Client: The target is a TfoX N-terminal domain-containing protein from Helicobacter.

Target sequence: MATSKEYKDYVLEQLQECAAGLSEGSNGRLESYTFSARKMFGEYCVYIQDSTSMQKPKALFLLCDECVFLKQYVCLDSLLEHCQKGKPYPGAKEWWIIDIDSKELLQEIITNLAPILCAKNAL

Starting minibinder: NLENEGDVMSNREFRRILRELSEVEAMLKIVAIIYRRAKSPEQLEAALEFLRENVFDKKLSDFYNQ

A model of the two together, with the target as the first chain:
């Protein structure tokens, strides 16, 4: 019914490990990303931030009922074409349900989505 | 760690409100609860931002300012 602190910590660990791998494989063009979470109504919101930027952290995932939910951003339609979908809470639109254990998937998501969420001109 | 303290409503209560009320009614009720129970300006702002970004998509400001 809710998301445990232990699961949230696991998700953050997976994301940080993914980001470290991307930085090591970069040709110097990849921003350093950091991740954080905040508890909201017994669930968690996970944020991404470009550590080189003064911008506020941006919402990346919802963790609800120990599942990882991602909004259906158009830039990920091809990558997540066969991804399962579900509602993070009653009355919600469907979101993609992300396999947090797939490092390859996480790397693709971050590579395509982080520049958009963390854009210097983001309003 | 402040993120583990000061949650303004339980998951059961949050989901019940969303399940039983229309989107507008749920938004108004949840916002009212946040204002009543938040213990700091920081907690208030964080909860309202969460609703705007993740629950009600950016419609909150239209109702919040009415």
């Amino acid at each position: 019914m809710a998301t445990s602190k232990e699961y949230k910590d696991y998700v953050l660990e997976q994301l940080q490990e993914c980001a470290a791998g991307l930085s090591e494989g970069s040709n110097g063009r990849l921003e350093s990303y950091t991740f954080s979470a905040r508890k909201m109504f017994g669930e968690y919101c996970v944020y991404i931030q470009d550590s080189t930027s003064m911008q506020k952290p941006k919402a990346l995932f919802l963790l609800c009922d120990e599942c990882v939910f991602l909004k259906q951003y158009v830039c990920l339609d091809s990558l997540l074409e066969h991804c399962q979908k579900g509602k993070p809470y009653p009355g919600a639109k469907e979101w993609w349900i992300i396999d947090i254990d797939s490092k390859e998937l996480l790397q693709e998501i971050i590579t395509n989505l982080a520049p958009i969420l963390c854009a210097k001109n983001a309003l | 760690n402040l993120e583990n303290e000061g949650d303004v409503m339980s998951n059961r209560e949050f989901r019940r409100i969303l399940r039983e009320l229309s989107e507008v009614e749920a938004m108004l009720k949840i916002v009212a609860i946040i204002y009543r129970r938040a213990k700091s300006p920081e907690q208030l702002e964080a909860a309202l931002e969460f609703l705007r970004e993740n629950v009600f998509d950016k419609k909150l400001s239209d109702f919040y300012n009415q």

Consultant: All structures and binding outcomes here are computed predictions, not measurements.

Client: What happens with N4E and S10V, in the binder's opening loop?

Consultant: Predicted affinity falls sharply. In the parent, N4 only grazes target K39, and S10 grazes target F41. The variant has no reliable placement on the target, so contacts cannot explain the loss, and neither mutation can be singled out.

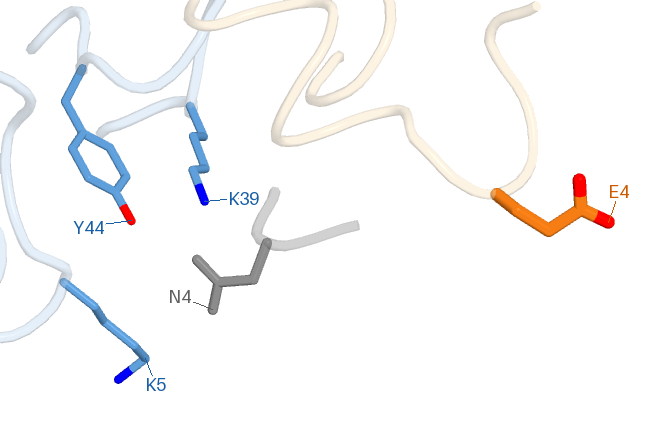
N4E, overlaid on the parent's pose near target K5, K39 and Y44, with the old side chain gray, the new one orange and target residues blue. Throughout, dashed lines are the polar contacts of just the one model drawn; the text goes by what most predictions agree on, which may be fewer bonds.

Client: What about E42G, in the binder's third helix?

Consultant: Predicted binding is about the same. Glutamate and glycine both just brush target R38, suggesting that this side chain contributes little. The parent stays.

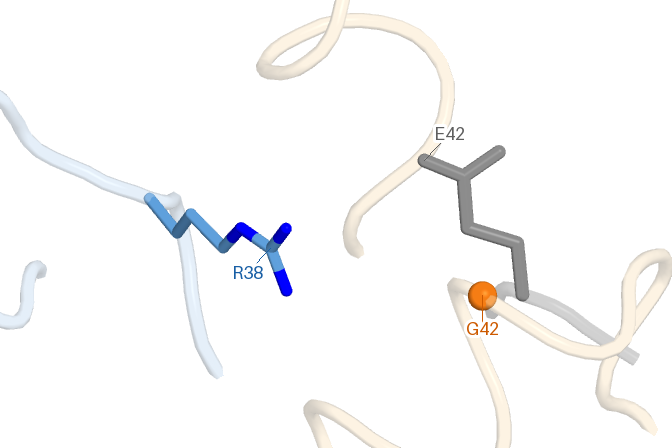
E42G beside target R38.

Client: And E3I, in the opening loop?

Consultant: That brings a large predicted loss. E3 forms a salt bridge with target K8, which isoleucine cannot do, and the variant's pose is uncertain. The charge pair may help anchor the loop.

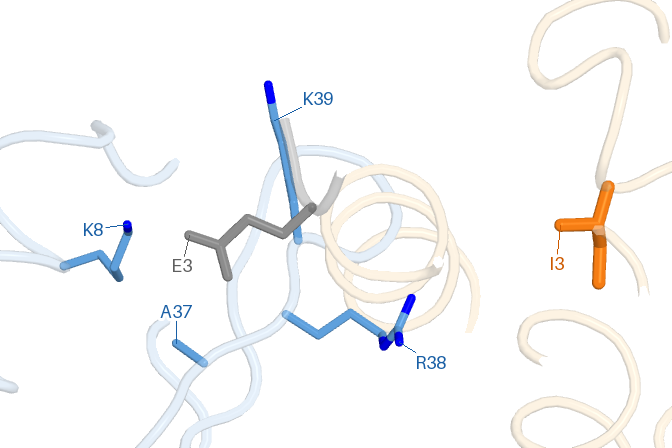
E3I, overlaid on the parent's pose, with target K8, A37, R38 and K39.

Client: How does A47H, in the third helix, fare?

Consultant: It is predicted to bind better. Alanine scarcely reaches target M40 and F41, whereas histidine rests against both, probably filling spare space. Binder I30 also gains contact with target F41. This variant becomes the parent.

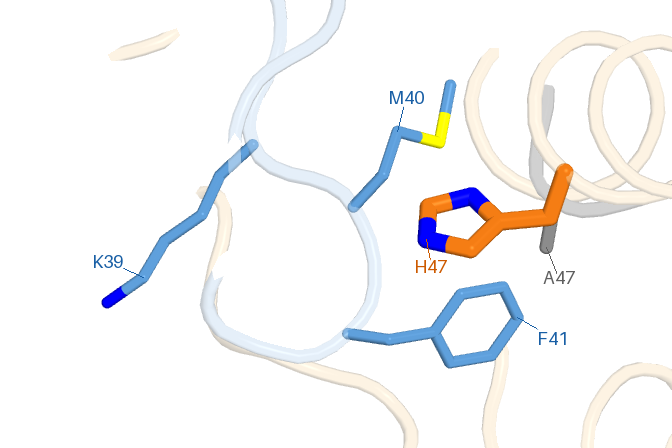
A47H with target K39, M40 and F41.

Client: Suppose N11S, in the first helix, comes with I34V, in the second?

Consultant: Predicted affinity rises, and both are carried forward. Serine keeps asparagine's hydrogen bond to target E43 and sits against target G42, while valine, like isoleucine, touches target F41. Binder M9 gains a backbone hydrogen bond with target G42, though binder D7 loses its contacts with target F41. Smaller side chains may let the surfaces settle together, but the credit cannot be divided.

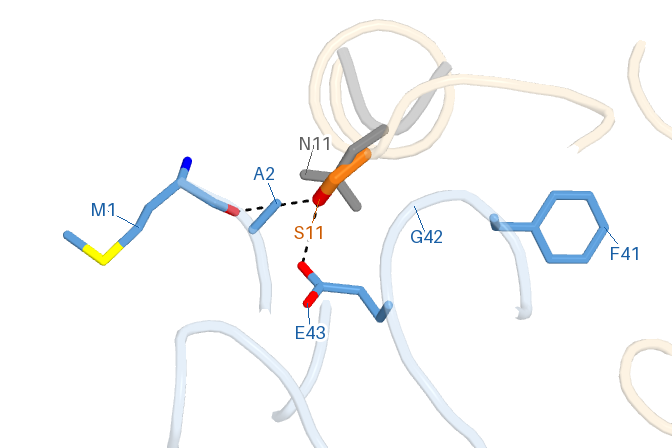
N11S among target M1, A2, F41, G42 and E43.

Client: What does S11F do at that same position?

Consultant: It makes a poorer predicted binder. Phenylalanine still meets target G42 and E43, but loses contact with target A2 and the hydrogen bond to E43. This spot seems to suit a compact polar side chain, and serine stays.

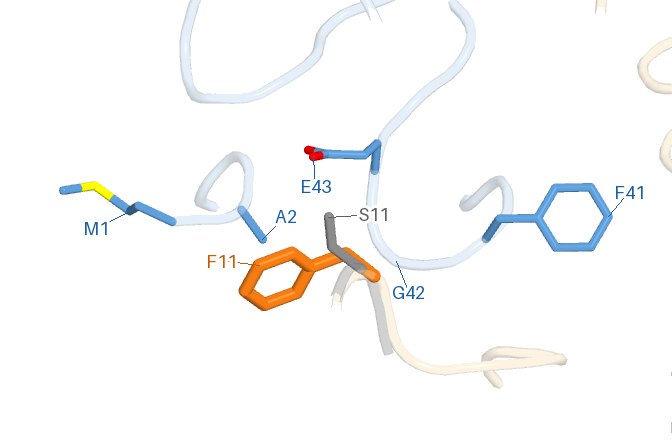
S11F with target A2, G42 and E43.

Client: And I30W, in the second helix?

Consultant: Predicted affinity decreases steeply. I30 lies against target F41, and with tryptophan no dependable pose emerges. The bulky ring may simply not fit there.

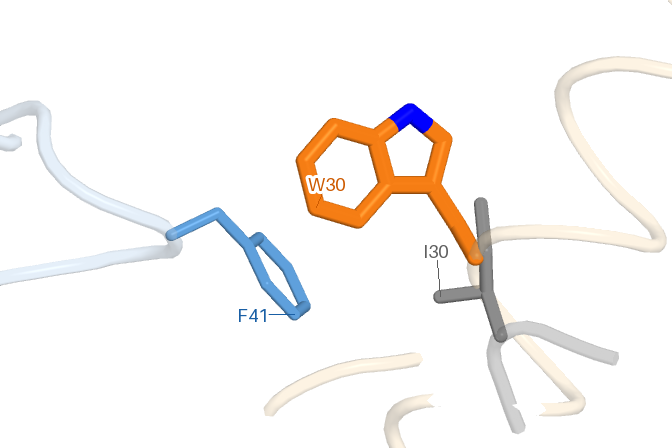
I30W beside target F41.

Client: What about N4D in the opening loop together with H47Y?

Consultant: The pair is predicted to bind worse. Position 4 has no lasting target contact either way. Tyrosine keeps histidine's packing against target M40 and F41 and adds a hydrogen bond to the backbone of target K39. Binder D7 and N54 gain contacts too, but binder R15 loses its salt bridge to target D65. That might outweigh the additions, though neither mutation is isolated.

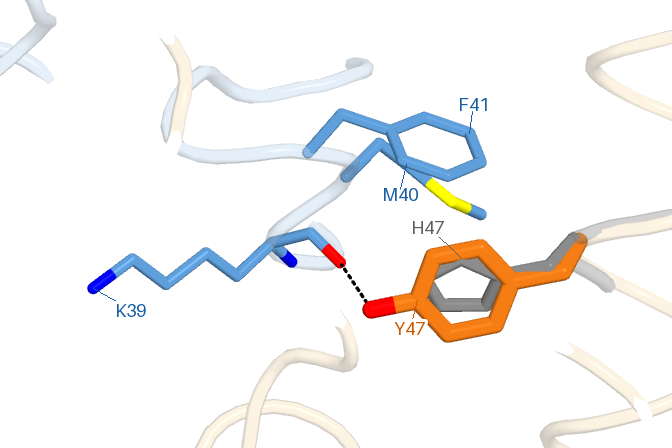
H47Y with target K39, M40 and F41.

Client: How about L51F, in the third helix?

Consultant: It gives a predicted loss. Leucine packs against target F41, while phenylalanine makes no consistent target contact. Shape apparently matters here as well as hydrophobicity.

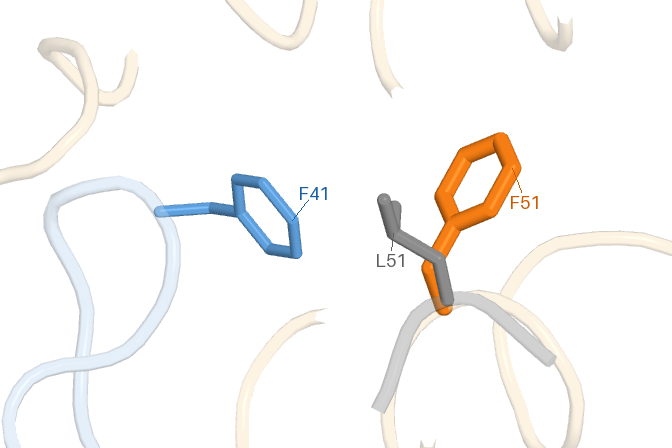
L51F near target F41.

Client: And the opposite swap next door, F50L?

Consultant: Predicted affinity falls. F50 covers a hydrophobic patch formed by target M40, F41 and L62. Leucine keeps the first two but trades L62 for target C45, and binder R15 loses its bridge to target D65. The broad aromatic ring probably spans this patch better.

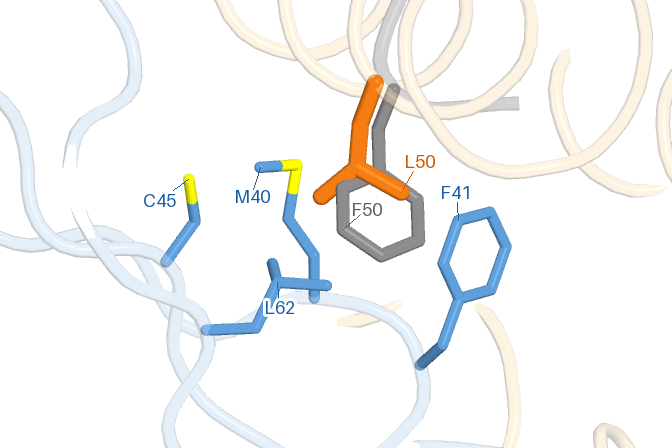
F50L with target M40, F41, C45 and L62.

Client: What does H47K do?

Consultant: It leaves predicted affinity essentially unchanged. Lysine preserves the packing against target M40 and F41, presumably through its long hydrocarbon stem. It adds a hydrogen bond to the backbone of target K39, and binder E42 pairs with target R38, without net benefit. The parent keeps histidine.

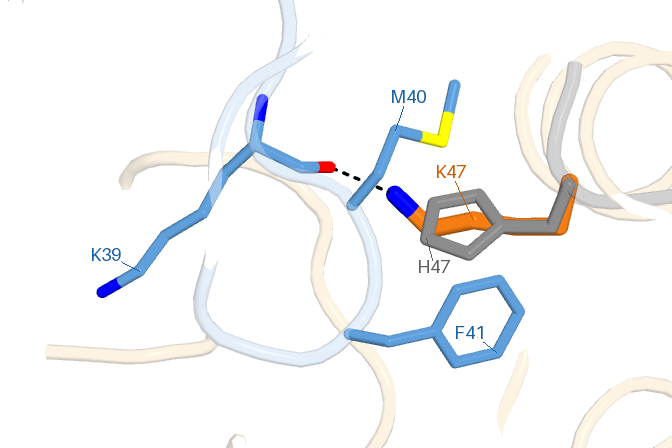
H47K beside target K39, M40 and F41.

Client: What about V55A, further along the third helix?

Consultant: This variant is a far poorer predicted binder. Valine leans on target Y89, whereas alanine has no stable target contact, and the binder shifts position. That small hydrophobic contact may hold the helix in register.

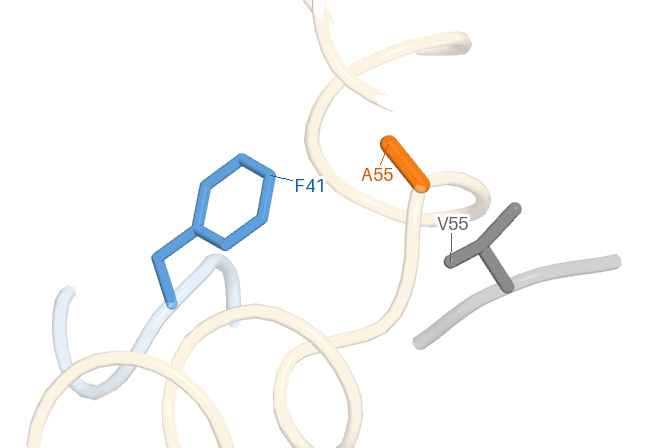
V55A near target F41, with the parent overlaid on the variant's pose.

Client: Suppose H47K is combined with N54L, in the same helix?

Consultant: Predicted binding stays level, so neither is kept. Lysine behaves as before. N54 hydrogen-bonds to target K71 and touches target W95, while leucine instead meets target A59 and L62. Both keep a backbone hydrogen bond to target Y89. Since H47K alone is neutral, the new hydrophobic packing plausibly offsets the lost contacts.

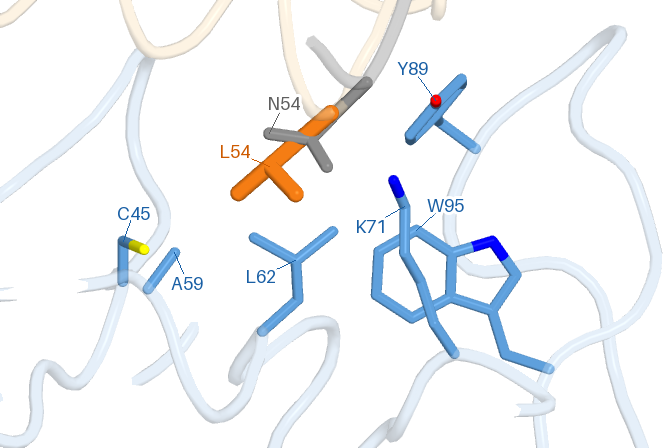
N54L among target A59, L62, K71, Y89 and W95.

Client: And S10W, in the opening loop?

Consultant: The predicted loss is large. Serine only skims target F41 and G42. Tryptophan packs against that phenylalanine, but binder M9 loses its own contact with it, and binder D7 and M9 both lose hydrogen bonds to the backbone of target G42. Despite a new salt bridge from D7 to target K39, the added bulk seems to unseat the loop.

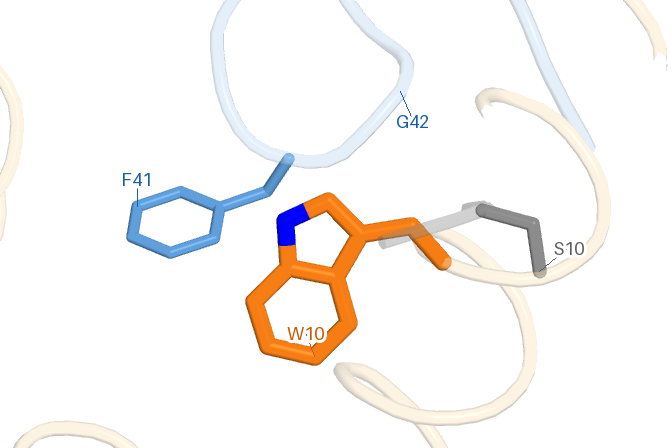
S10W with target F41 and G42.

Client: What happens with D7L in that loop plus R15I in the first helix?

Consultant: Predicted affinity decreases. Leucine still touches target K39 but lacks aspartate's hydrogen bond to target G42. Isoleucine retains contact with target P90, giving up arginine's salt bridges to target E43 and D65 and its hydrogen bond to the backbone of target P88. Binder S11 also loses its bond to target E43. The thinner polar network is a likely cause, though each mutation's share is unknown.

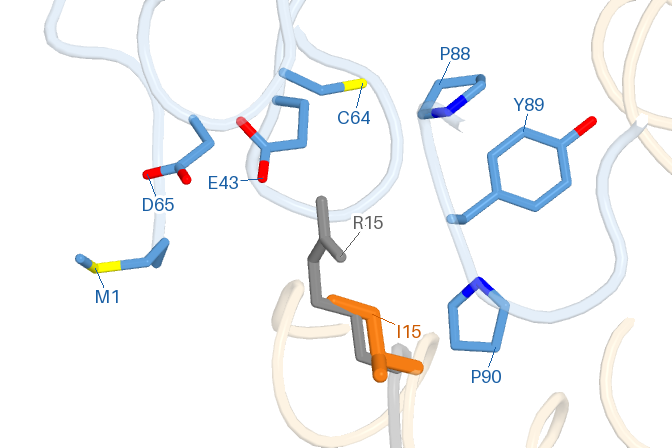
R15I with target E43, D65, P88, Y89 and P90.

Client: What about returning to alanine with H47A?

Consultant: The variant is predicted to bind worse. Histidine's packing against target M40 and F41 dwindles to a glancing touch, supporting the idea that this position needs reach.

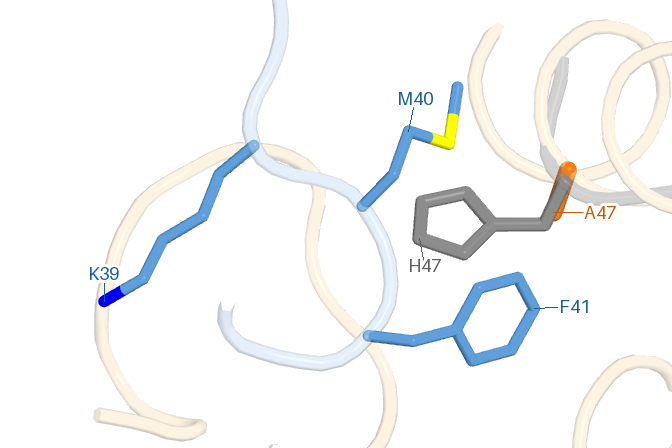
H47A near target K39, M40 and F41.

Client: How does S61F, in the fourth helix, fare?

Consultant: It brings a predicted gain and joins the parent. Neither serine nor phenylalanine makes sustained contact with the target. Binder R15 gains packing against target Y89, so the effect may be indirect, but the contacts do not show how it arises.

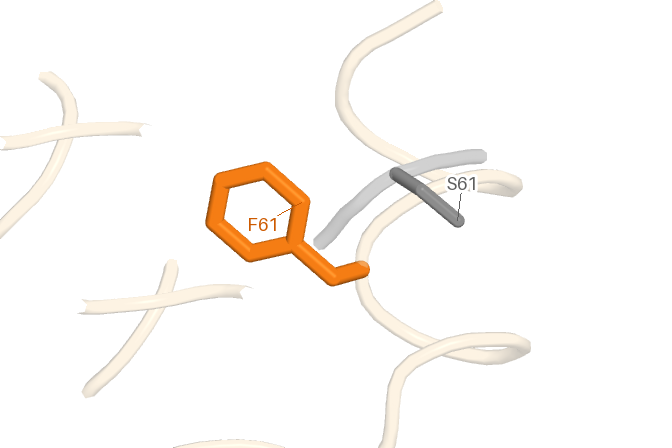
S61F, with no target residue close enough to draw.

Client: And L18I, in the first helix?

Consultant: Predicted affinity hardly moves, and leucine stays. L18 rests on target Y89, while isoleucine merely brushes target P90. Perhaps binder F14, R15 and V55 already cover that tyrosine adequately.

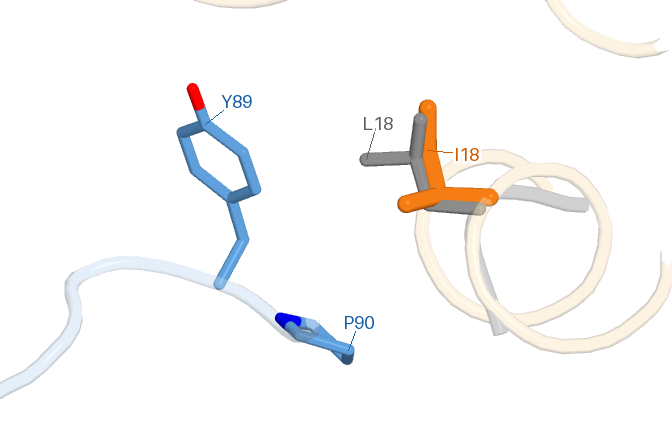
L18I beside target Y89 and P90.

Client: What about M9S, in the opening loop?

Consultant: That is a poorer predicted binder. The backbone hydrogen bond with target G42 survives, but methionine's packing against target F41 disappears. Serine is probably too short and polar to replace it.

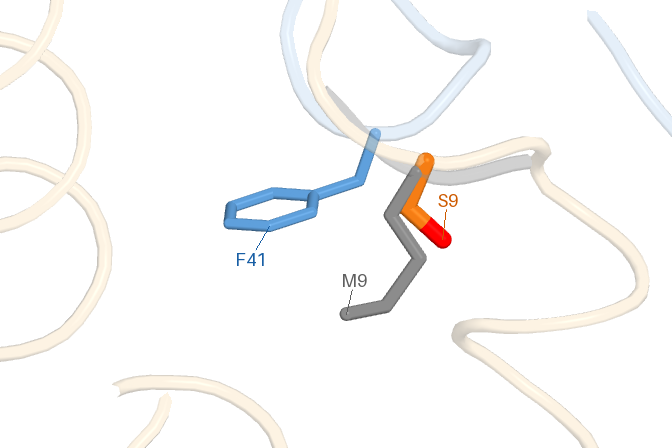
M9S near target F41.

Client: Which design comes out best overall?

Consultant: The one carrying N11S, I34V, A47H and S61F. It is predicted to bind far better than the start, with a confidently modelled interface.

Its sequence: NLENEGDVMSSREFRRILRELSEVEAMLKIVAIVYRRAKSPEQLEAHLEFLRENVFDKKLFDFYNQ

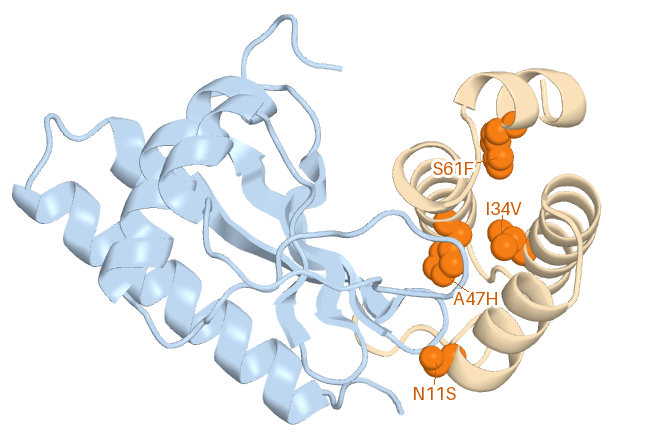
The whole final complex, with the target pale blue, the binder pale orange and the side chains that differ from the start as orange spheres.

Client: So what does this target want from a binder?

Consultant: The predictions favor a snug, largely hydrophobic cradle for target F41, which sits in a loop. Binder V8, M9, F14, I30, V34, H47, F50 and L51 supply it. They favor a long nonpolar side chain at 9, aliphatic ones at 30 and 51, and an aromatic ring at 50. Position 47 should reach target M40 and F41, as histidine and lysine do. A second patch centres on target Y89, where binder V55 appears important, while positions 18 and 54 tolerate some change.

Around these patches, the predictions favor an acidic residue at binder position 3 facing target K8, and a small hydrogen-bonding one at 11 facing target E43. They also favor keeping binder D7 by the backbone of target G42 and R15 by target E43 and D65, although those two are only changed together. Phenylalanine at binder position 61 is favored for unclear reasons.

They argue against large aromatics at binder positions 10, 11, 30 and 51, and against trimming 9, 47, 50 or 55. An added contact does not guarantee a predicted gain, especially when neighbouring residues lose theirs.